# Shaping a minibinder against a BolA family regulator

The target is a BolA family transcriptional regulator from Pseudomonadota.

Target sequence: MNPEQITQLIQSAIPDADVSVSSDDNVHFTATVISSSFENLSLIDRHKMIYASLGDNMKQEIHALSIDARTPDS

Starting binder sequence: RRFRALVLAIRKADGETRTATVEAEVDESGKSLRLKIVDEDDPSFPIMEFKLDSPLDRHDLLEAIQFFAEVRFGGDDDYRIQIIEFEELD

Predicted structure:
Amino acid sequence: MNPEQITQLIQSAIPDADVSVSSDDNVHFTATVISSSFENLSLIDRHKMIYASLGDNMKQEIHALSIDARTPDS
Amino acid sequence: RRFRALVLAIRKADGETRTATVEAEVDESGKSLRLKIVDEDDPSFPIMEFKLDSPLDRHDLLEAIQFFAEVRFGGDDDYRIQIIEFEELD
């Protein structure tokens, strides 16, 4: 699993999102997801939406995933 | 701040029960929540980290733990998740 694959999974599930994923080792990942769809969601519900987009991939090839789920700034 | 939760997973089909211990840590700055299964020797289940933009209350923390356990036990079988113990560690 690489950052581009994770980006595509999230982007497909949240079409309006601005998604940036990085990893130095393809097993520990950092993702920033910015979407107006988060504006009426709690922090936990934002993360639920993002993790739902990953499905079973979350369990198999990822050792850690750090997610920063934001609304559009300003 | 560090927290430990004992989670009971009950398979809906027959009531078979499994347990897991979840450790939750909010970093010193209060800007991240990290969740892991304690005693995880196998990298098959990842650490989840949530970047925080505001303090979490107890309900938010329990909801995050509940969700993490639902992901851990989700898949081929359908499990109901109960947090049966929750404590802050020193």

All structures and outcomes here are computed predictions, not laboratory measurements.

## Round 1: F67T

F67, on the binder's helix, rests against K48 and Y51 of a target helix. Scoring places F67T above the starting design, and it becomes the reference, the design on which further mutations are made.

Threonine keeps both contacts. Binder F45, M48 and F50 gain target M58, L65 and I67 respectively, although F50 leaves target I44. The smaller side chain may let its neighbors settle more closely.

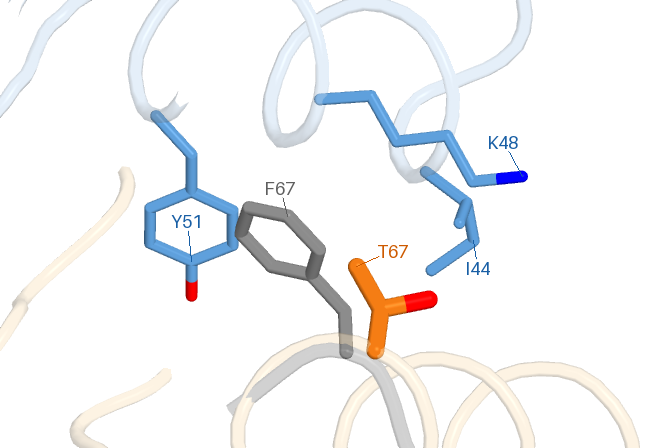
F67T beside target I44, K48 and Y51, with the old side chain gray, the new one orange and target residues blue. Each close-up shows one of several predicted models, with close polar atoms joined by dashes; the description keeps to bonds found in a majority of the models.

## Round 2: F68I/V71A

Binder helix residues F68 and V71 both lean on target Y51. Introducing F68I/V71A leaves predicted affinity about the same, and the reference stays.

Neither replacement holds a steady target contact. Small gains and losses elsewhere, such as binder F50 trading target I67 for I44, may balance out.

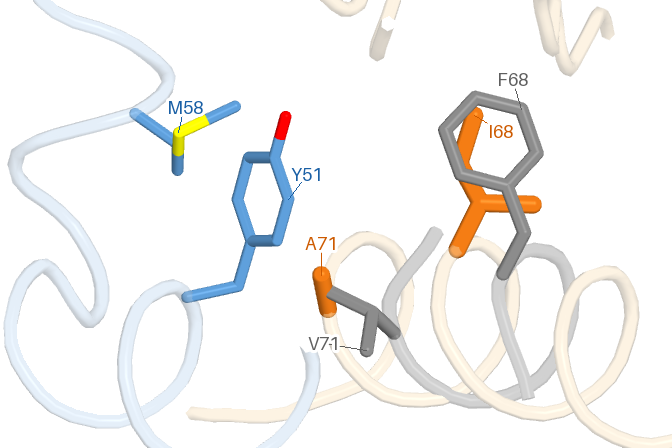
F68I and V71A with target Y51 and M58.

## Round 3: L33F

L33, on the binder's third strand, only grazes target H47. Against the reference, L33F loses heavily on predicted affinity and is dropped.

No reliable bound arrangement emerges, so there are no new contacts to interpret. The larger ring might crowd the binder's own core.

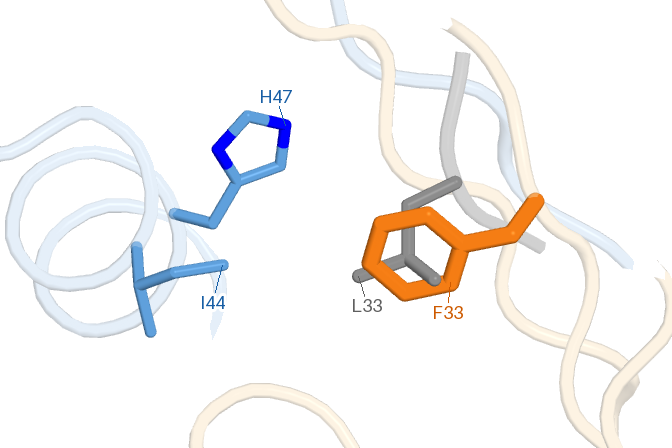
L33F with target I44 and H47.

## Round 4: E49D

E49 lies on the binder's fourth strand, which pairs with a target strand. Its backbone hydrogen-bonds to target L65 and I67, while its side chain touches and hydrogen-bonds to target S66. Scoring E49D suggests much poorer binding, and glutamate stays.

Aspartate preserves the backbone pairing and still touches S66, but the hydrogen bond to that serine disappears. With the same charge and one less methylene, it probably cannot reach far enough.

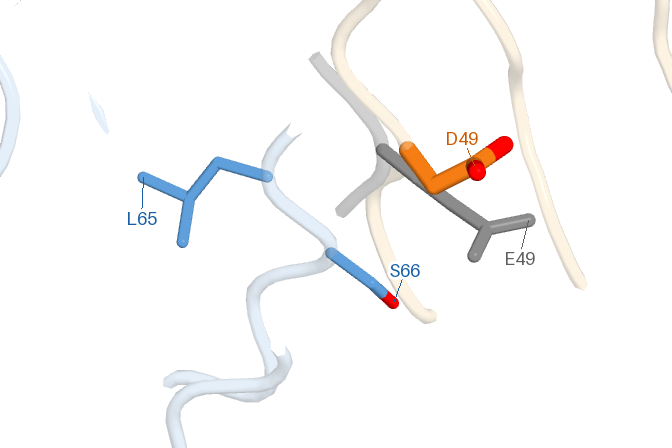
E49D with target L65 and S66.

## Round 5: P46L/I47M

Binder loop residue P46 nestles against target M58, I62 and H63. Next to it, I47 begins the strand pairing through backbone bonds to target H63 and L65. For P46L/I47M, predicted binding deteriorates sharply, and the pair is discarded.

M47 keeps the backbone bonds and touches target A64, but L46 merely brushes H63, and binder F45 loses target K59. Removing proline's rigid ring may loosen the loop, though the two mutations are not separated here.

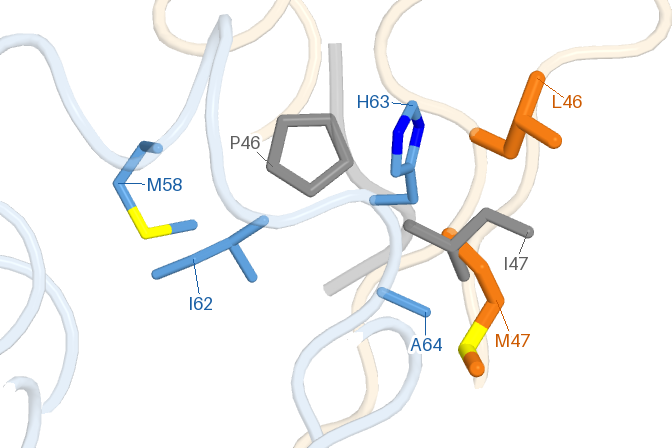
P46L and I47M with target M58, I62, H63 and A64.

## Round 6: L35M/F45Y

L35, on the binder's third strand, makes glancing contact with target Y51, while loop residue F45 lies against target M58 and K59. Computationally, the binder carrying L35M/F45Y binds less favorably than the reference, which is retained.

M35 has no stable target contact, Y45 only skims target H63, and binder P46 loses its partners. Binder R72 now hydrogen-bonds to the backbone of target M58 and I62, apparently without making up for the displaced loop. Either mutation could be responsible.

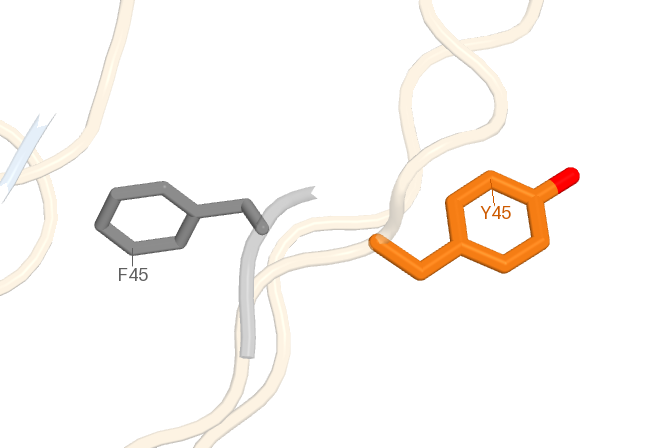
F45Y, with the old binder laid onto the new pose and no target residue close enough to draw.

## Round 7: F45M

Binder F45, which covers target M58 and K59, now changes alone. Scoring places F45M far below the reference, so phenylalanine remains.

Methionine scarcely reaches target H63. Again binder P46 comes away, and R72 bonds to the target backbone. Being hydrophobic seems insufficient here, and the flat, rigid ring may be what seats the loop.

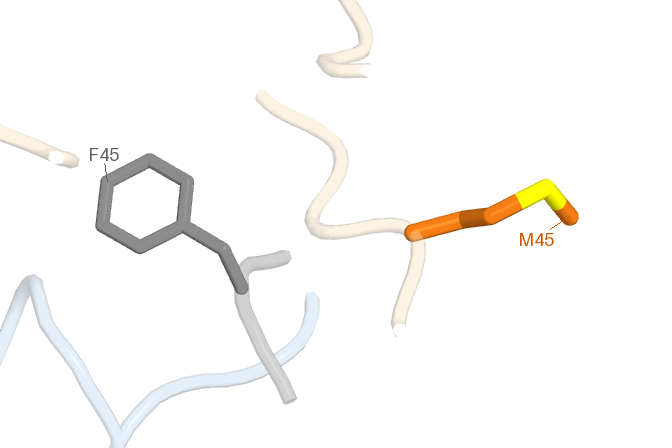
F45M, with the old binder laid onto the new pose and no target residue near enough to show.

## Round 8: E63K

Binder helix residue E63 touches target I44, and in the starting design it also formed a salt bridge with target K48. Introducing E63K greatly decreases predicted affinity, and it is set aside.

Lysine still touches I44, and binder E70 gains a salt bridge with K48, but binder F45 loses target M58 and F50 shifts from target I67 to I44. A positive charge near K48 may be unwelcome, although the contacts do not establish this.

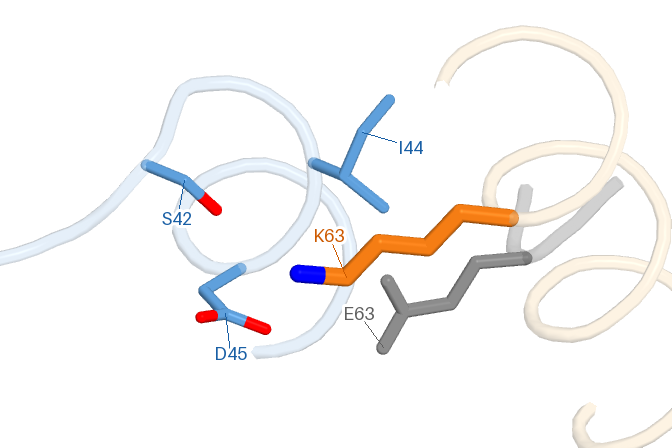
E63K with target S42, I44 and D45.

## Round 9: F68L

Binder F68 sets its ring against target Y51. Against the reference, F68L loses by a wide margin on predicted affinity and is not kept.

Leucine makes no lasting target contact. Yet isoleucine lost the same contact in round 2, alongside V71A, with no net penalty. The missing contact alone therefore does not explain the result, and packing within the binder may matter.

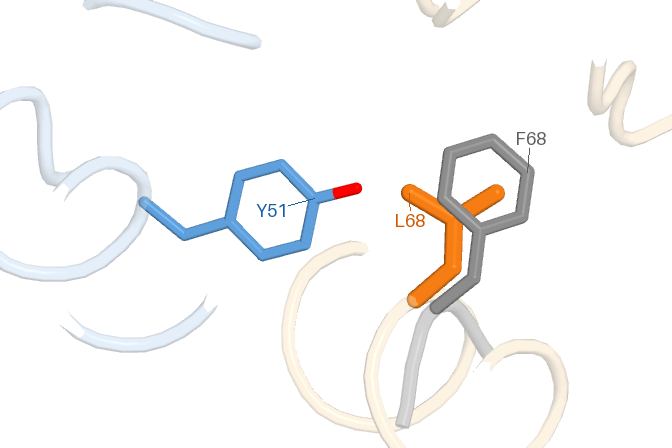
F68L with target Y51.

## Round 10: E63L

Binder E63 holds a charged side chain against the hydrophobic target I44. Scoring E63L suggests better binding, and the variant becomes the reference.

Leucine touches the same residue, and no other contact changes. A nonpolar side chain plausibly suits isoleucine better, and it removes a negative charge from the vicinity of target D45.

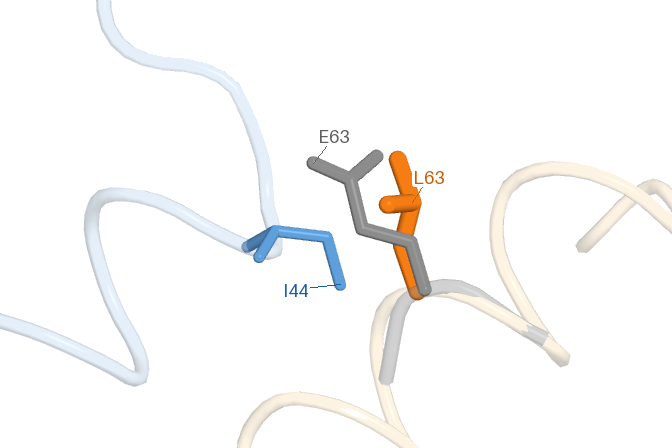
E63L with target I44.

## Round 11: F45Y

In the new reference, binder F45 still rests on target M58 and K59. For F45Y alone, predicted binding deteriorates greatly, and the reference holds.

Tyrosine finds no steady target contact. An aromatic ring is thus not enough either: the added hydroxyl may be too bulky or too polar for this site. Together with round 7, this points to a need for both phenylalanine's shape and its nonpolar character.

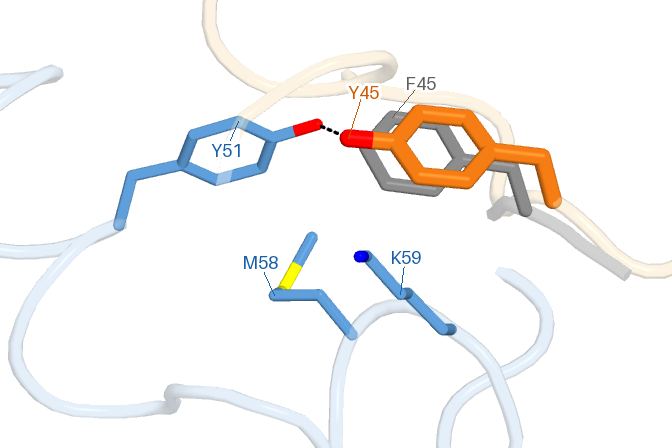
F45Y with target Y51, M58 and K59.

## Round 12: P46V

Binder P46 fits against target M58, I62 and H63. Computationally, the binder carrying P46V binds far less favorably than the reference, and proline stays.

Valine retains only M58. Binder F45 slips from target M58 and K59 to H63, and binder M48 loses target L65. As with leucine in round 5, the disturbance spreads to the neighbors, suggesting that proline holds the loop in a shape that fits.

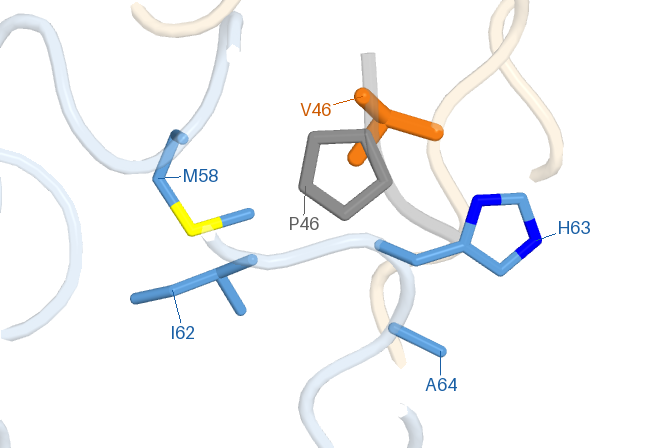
P46V with target M58, I62, H63 and A64.

## Round 13: M48L/L63E

M48, on the binder's pairing strand, reaches target Y51, M58 and L65, while binder L63 touches target I44. Scoring places M48L/L63E far below the reference, and neither mutation is carried forward.

L48 keeps Y51 and M58 but misses L65, and binder I47, F50 and F68 also lose contacts. E63 still touches I44 but lies near the like charge of target D45. Branched leucine may lack methionine's reach, though the loss cannot be assigned to it alone, since this pair also reverses round 10.

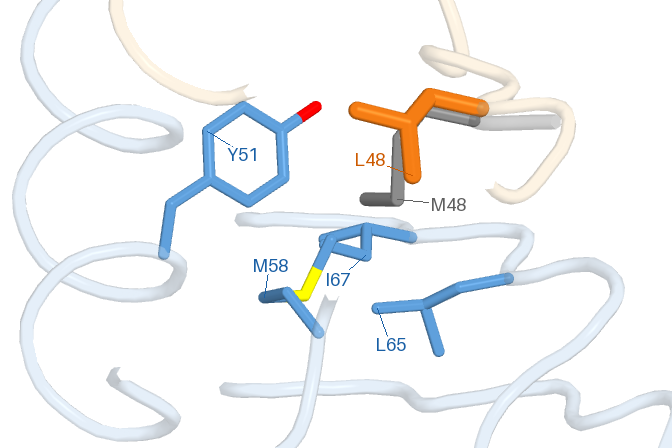
M48L with target Y51, M58, L65 and I67.

## Round 14: A64I/F68V

On the binder's helix, A64 lightly touches target I44 and H47, and F68 meets target Y51. Introducing A64I/F68V strongly decreases predicted affinity, so the reference is unchanged.

I64 now presses on I44, but V68 hardly reaches Y51. Binder F50, L52 and V71 lose target I67, L43 and M58 respectively. Moving bulk along the helix may upset its seating, with neither mutation singled out.

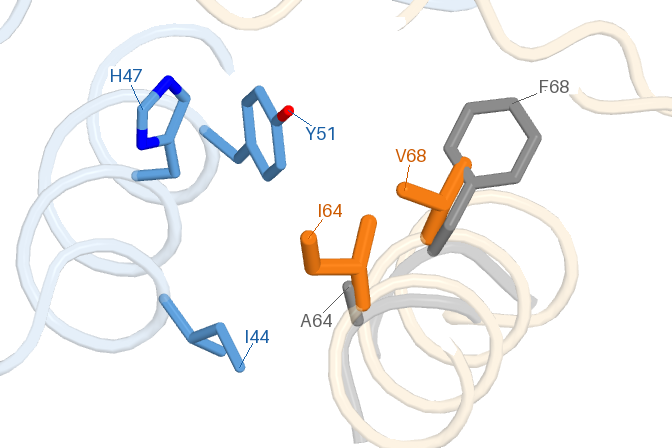
A64I and F68V with target I44, H47 and Y51.

## Round 15: F50M/V71A

F50, on the binder's pairing strand, contacts target H47, Y51 and I67. On the binder's helix, V71 contacts target Y51 and M58. Against the reference, F50M/V71A wins on predicted affinity, and both mutations are adopted.

M50 lies along target L43, I44 and H47, and A71 keeps both of valine's partners. Binder M48 gains target I67 and binder A64 gains target I44, while binder L52 and F68 lose target L43 and Y51. A flexible chain and a smaller helix residue may together allow a closer fit, but the credit belongs to the pair.

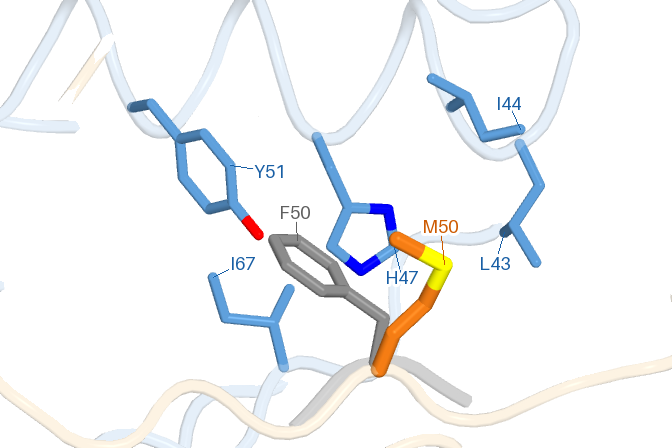
F50M with target L43, I44, H47, Y51 and I67.

## Round 16: E23D/L63E

E23, on the binder's second strand, has no regular target contact, and binder L63 rests on target I44. Scoring E23D/L63E suggests essentially unchanged binding, and the reference stands.

D23 likewise stays clear of the target. E63 keeps the I44 contact while approaching target D45. Either both mutations matter little or their effects cancel.

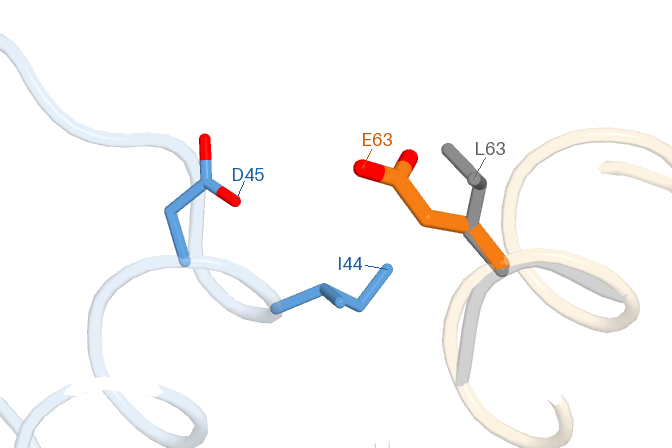
L63E, from the double mutant, with target I44 and D45.

## Round 17: L63E

Binder L63, still against target I44, now changes by itself. For L63E, predicted binding persists about unchanged, and leucine is retained.

Glutamate again touches I44 near target D45, and the matching outcome implies that E23D did little. Leucine's advantage in round 10 does not recur after F50M/V71A. Perhaps binder M50 and A64 now cover I44 well enough to make it unnecessary.

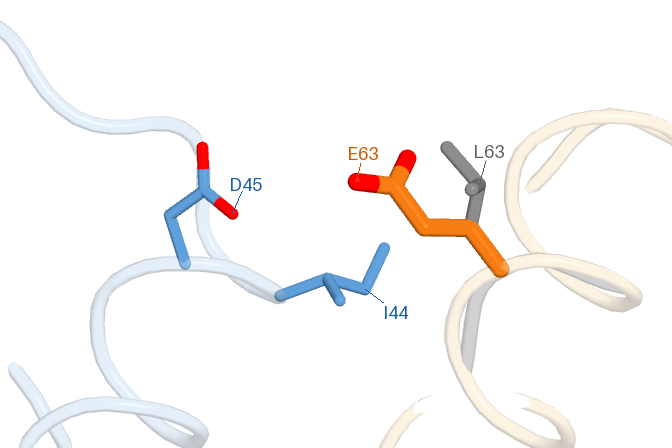
L63E alone with target I44 and D45.

## Round 18: I47V

Binder I47 bonds through its backbone to target H63 and L65, and also touches target A64. Computationally, the binder carrying I47V binds comparably to the reference, which stays in place.

Valine loses the A64 contact but keeps the strand pairing. The backbone appears to do most of the work here, and both side chains suit a strand.

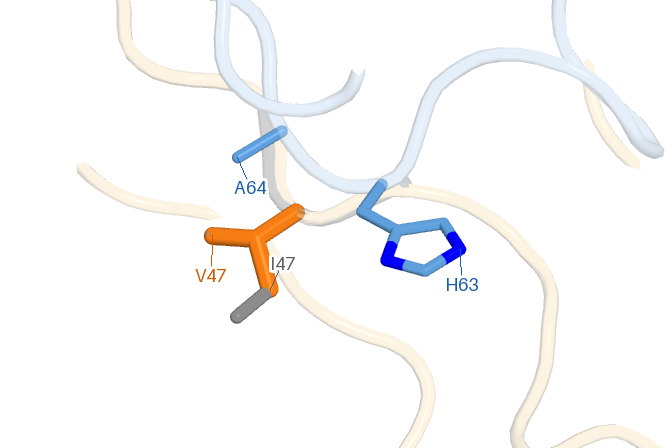
I47V with target H63 and A64.

## The final design

The best design is the reference from round 15, carrying F50M/E63L/F67T/V71A. It is predicted to bind far better than the starting design, with a confidently modelled interface.

Final binder sequence: RRFRALVLAIRKADGETRTATVEAEVDESGKSLRLKIVDEDDPSFPIMEMKLDSPLDRHDLLLAIQTFAEARFGGDDDYRIQIIEFEELD

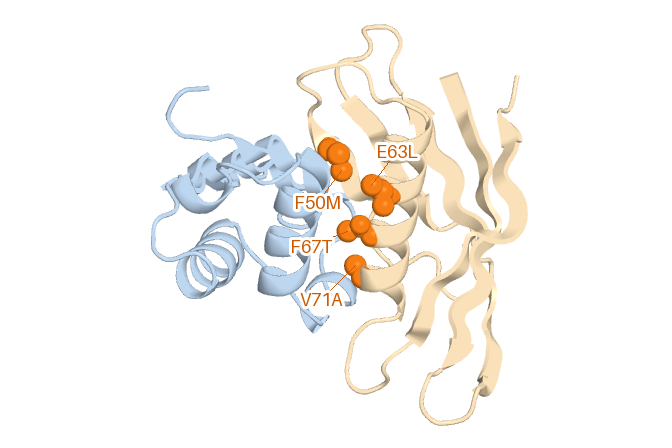
The whole final complex, with the target pale blue, the binder pale orange and side chains that differ from the start as orange spheres.

## What this target wants from a binder

The predictions favor a binder strand whose positions 47, 49 and 51 pair with the backbone of target H63, L65 and I67. Position 47 accepts isoleucine or valine, while position 49 favors glutamate, long enough to hydrogen-bond to target S66. Between these, flexible methionines at 48 and 50 cover a largely hydrophobic surface running from target L43 and I44 to Y51, M58, L65 and I67, although neither position was varied alone.

The preceding binder loop is especially selective. It favors phenylalanine at 45 against target M58 and K59, and proline at 46 against target M58, I62 and H63.

On the binder's helix, the predictions favor modest side chains: threonine at 67 against target K48 and Y51, and alanine at 71, together with M50, against target Y51 and M58. Binder D60, L63 and A64 meet target I44, with glutamate also tolerated at 63 in the final setting, and binder E70 forms a salt bridge with target K48. Phenylalanine is the safer choice at binder position 68, even without a steady target contact.

The changes to avoid in the binder, as modelled, are replacing F45 or P46, shortening E49, and placing lysine at 63, leucine at 68 or phenylalanine at 33.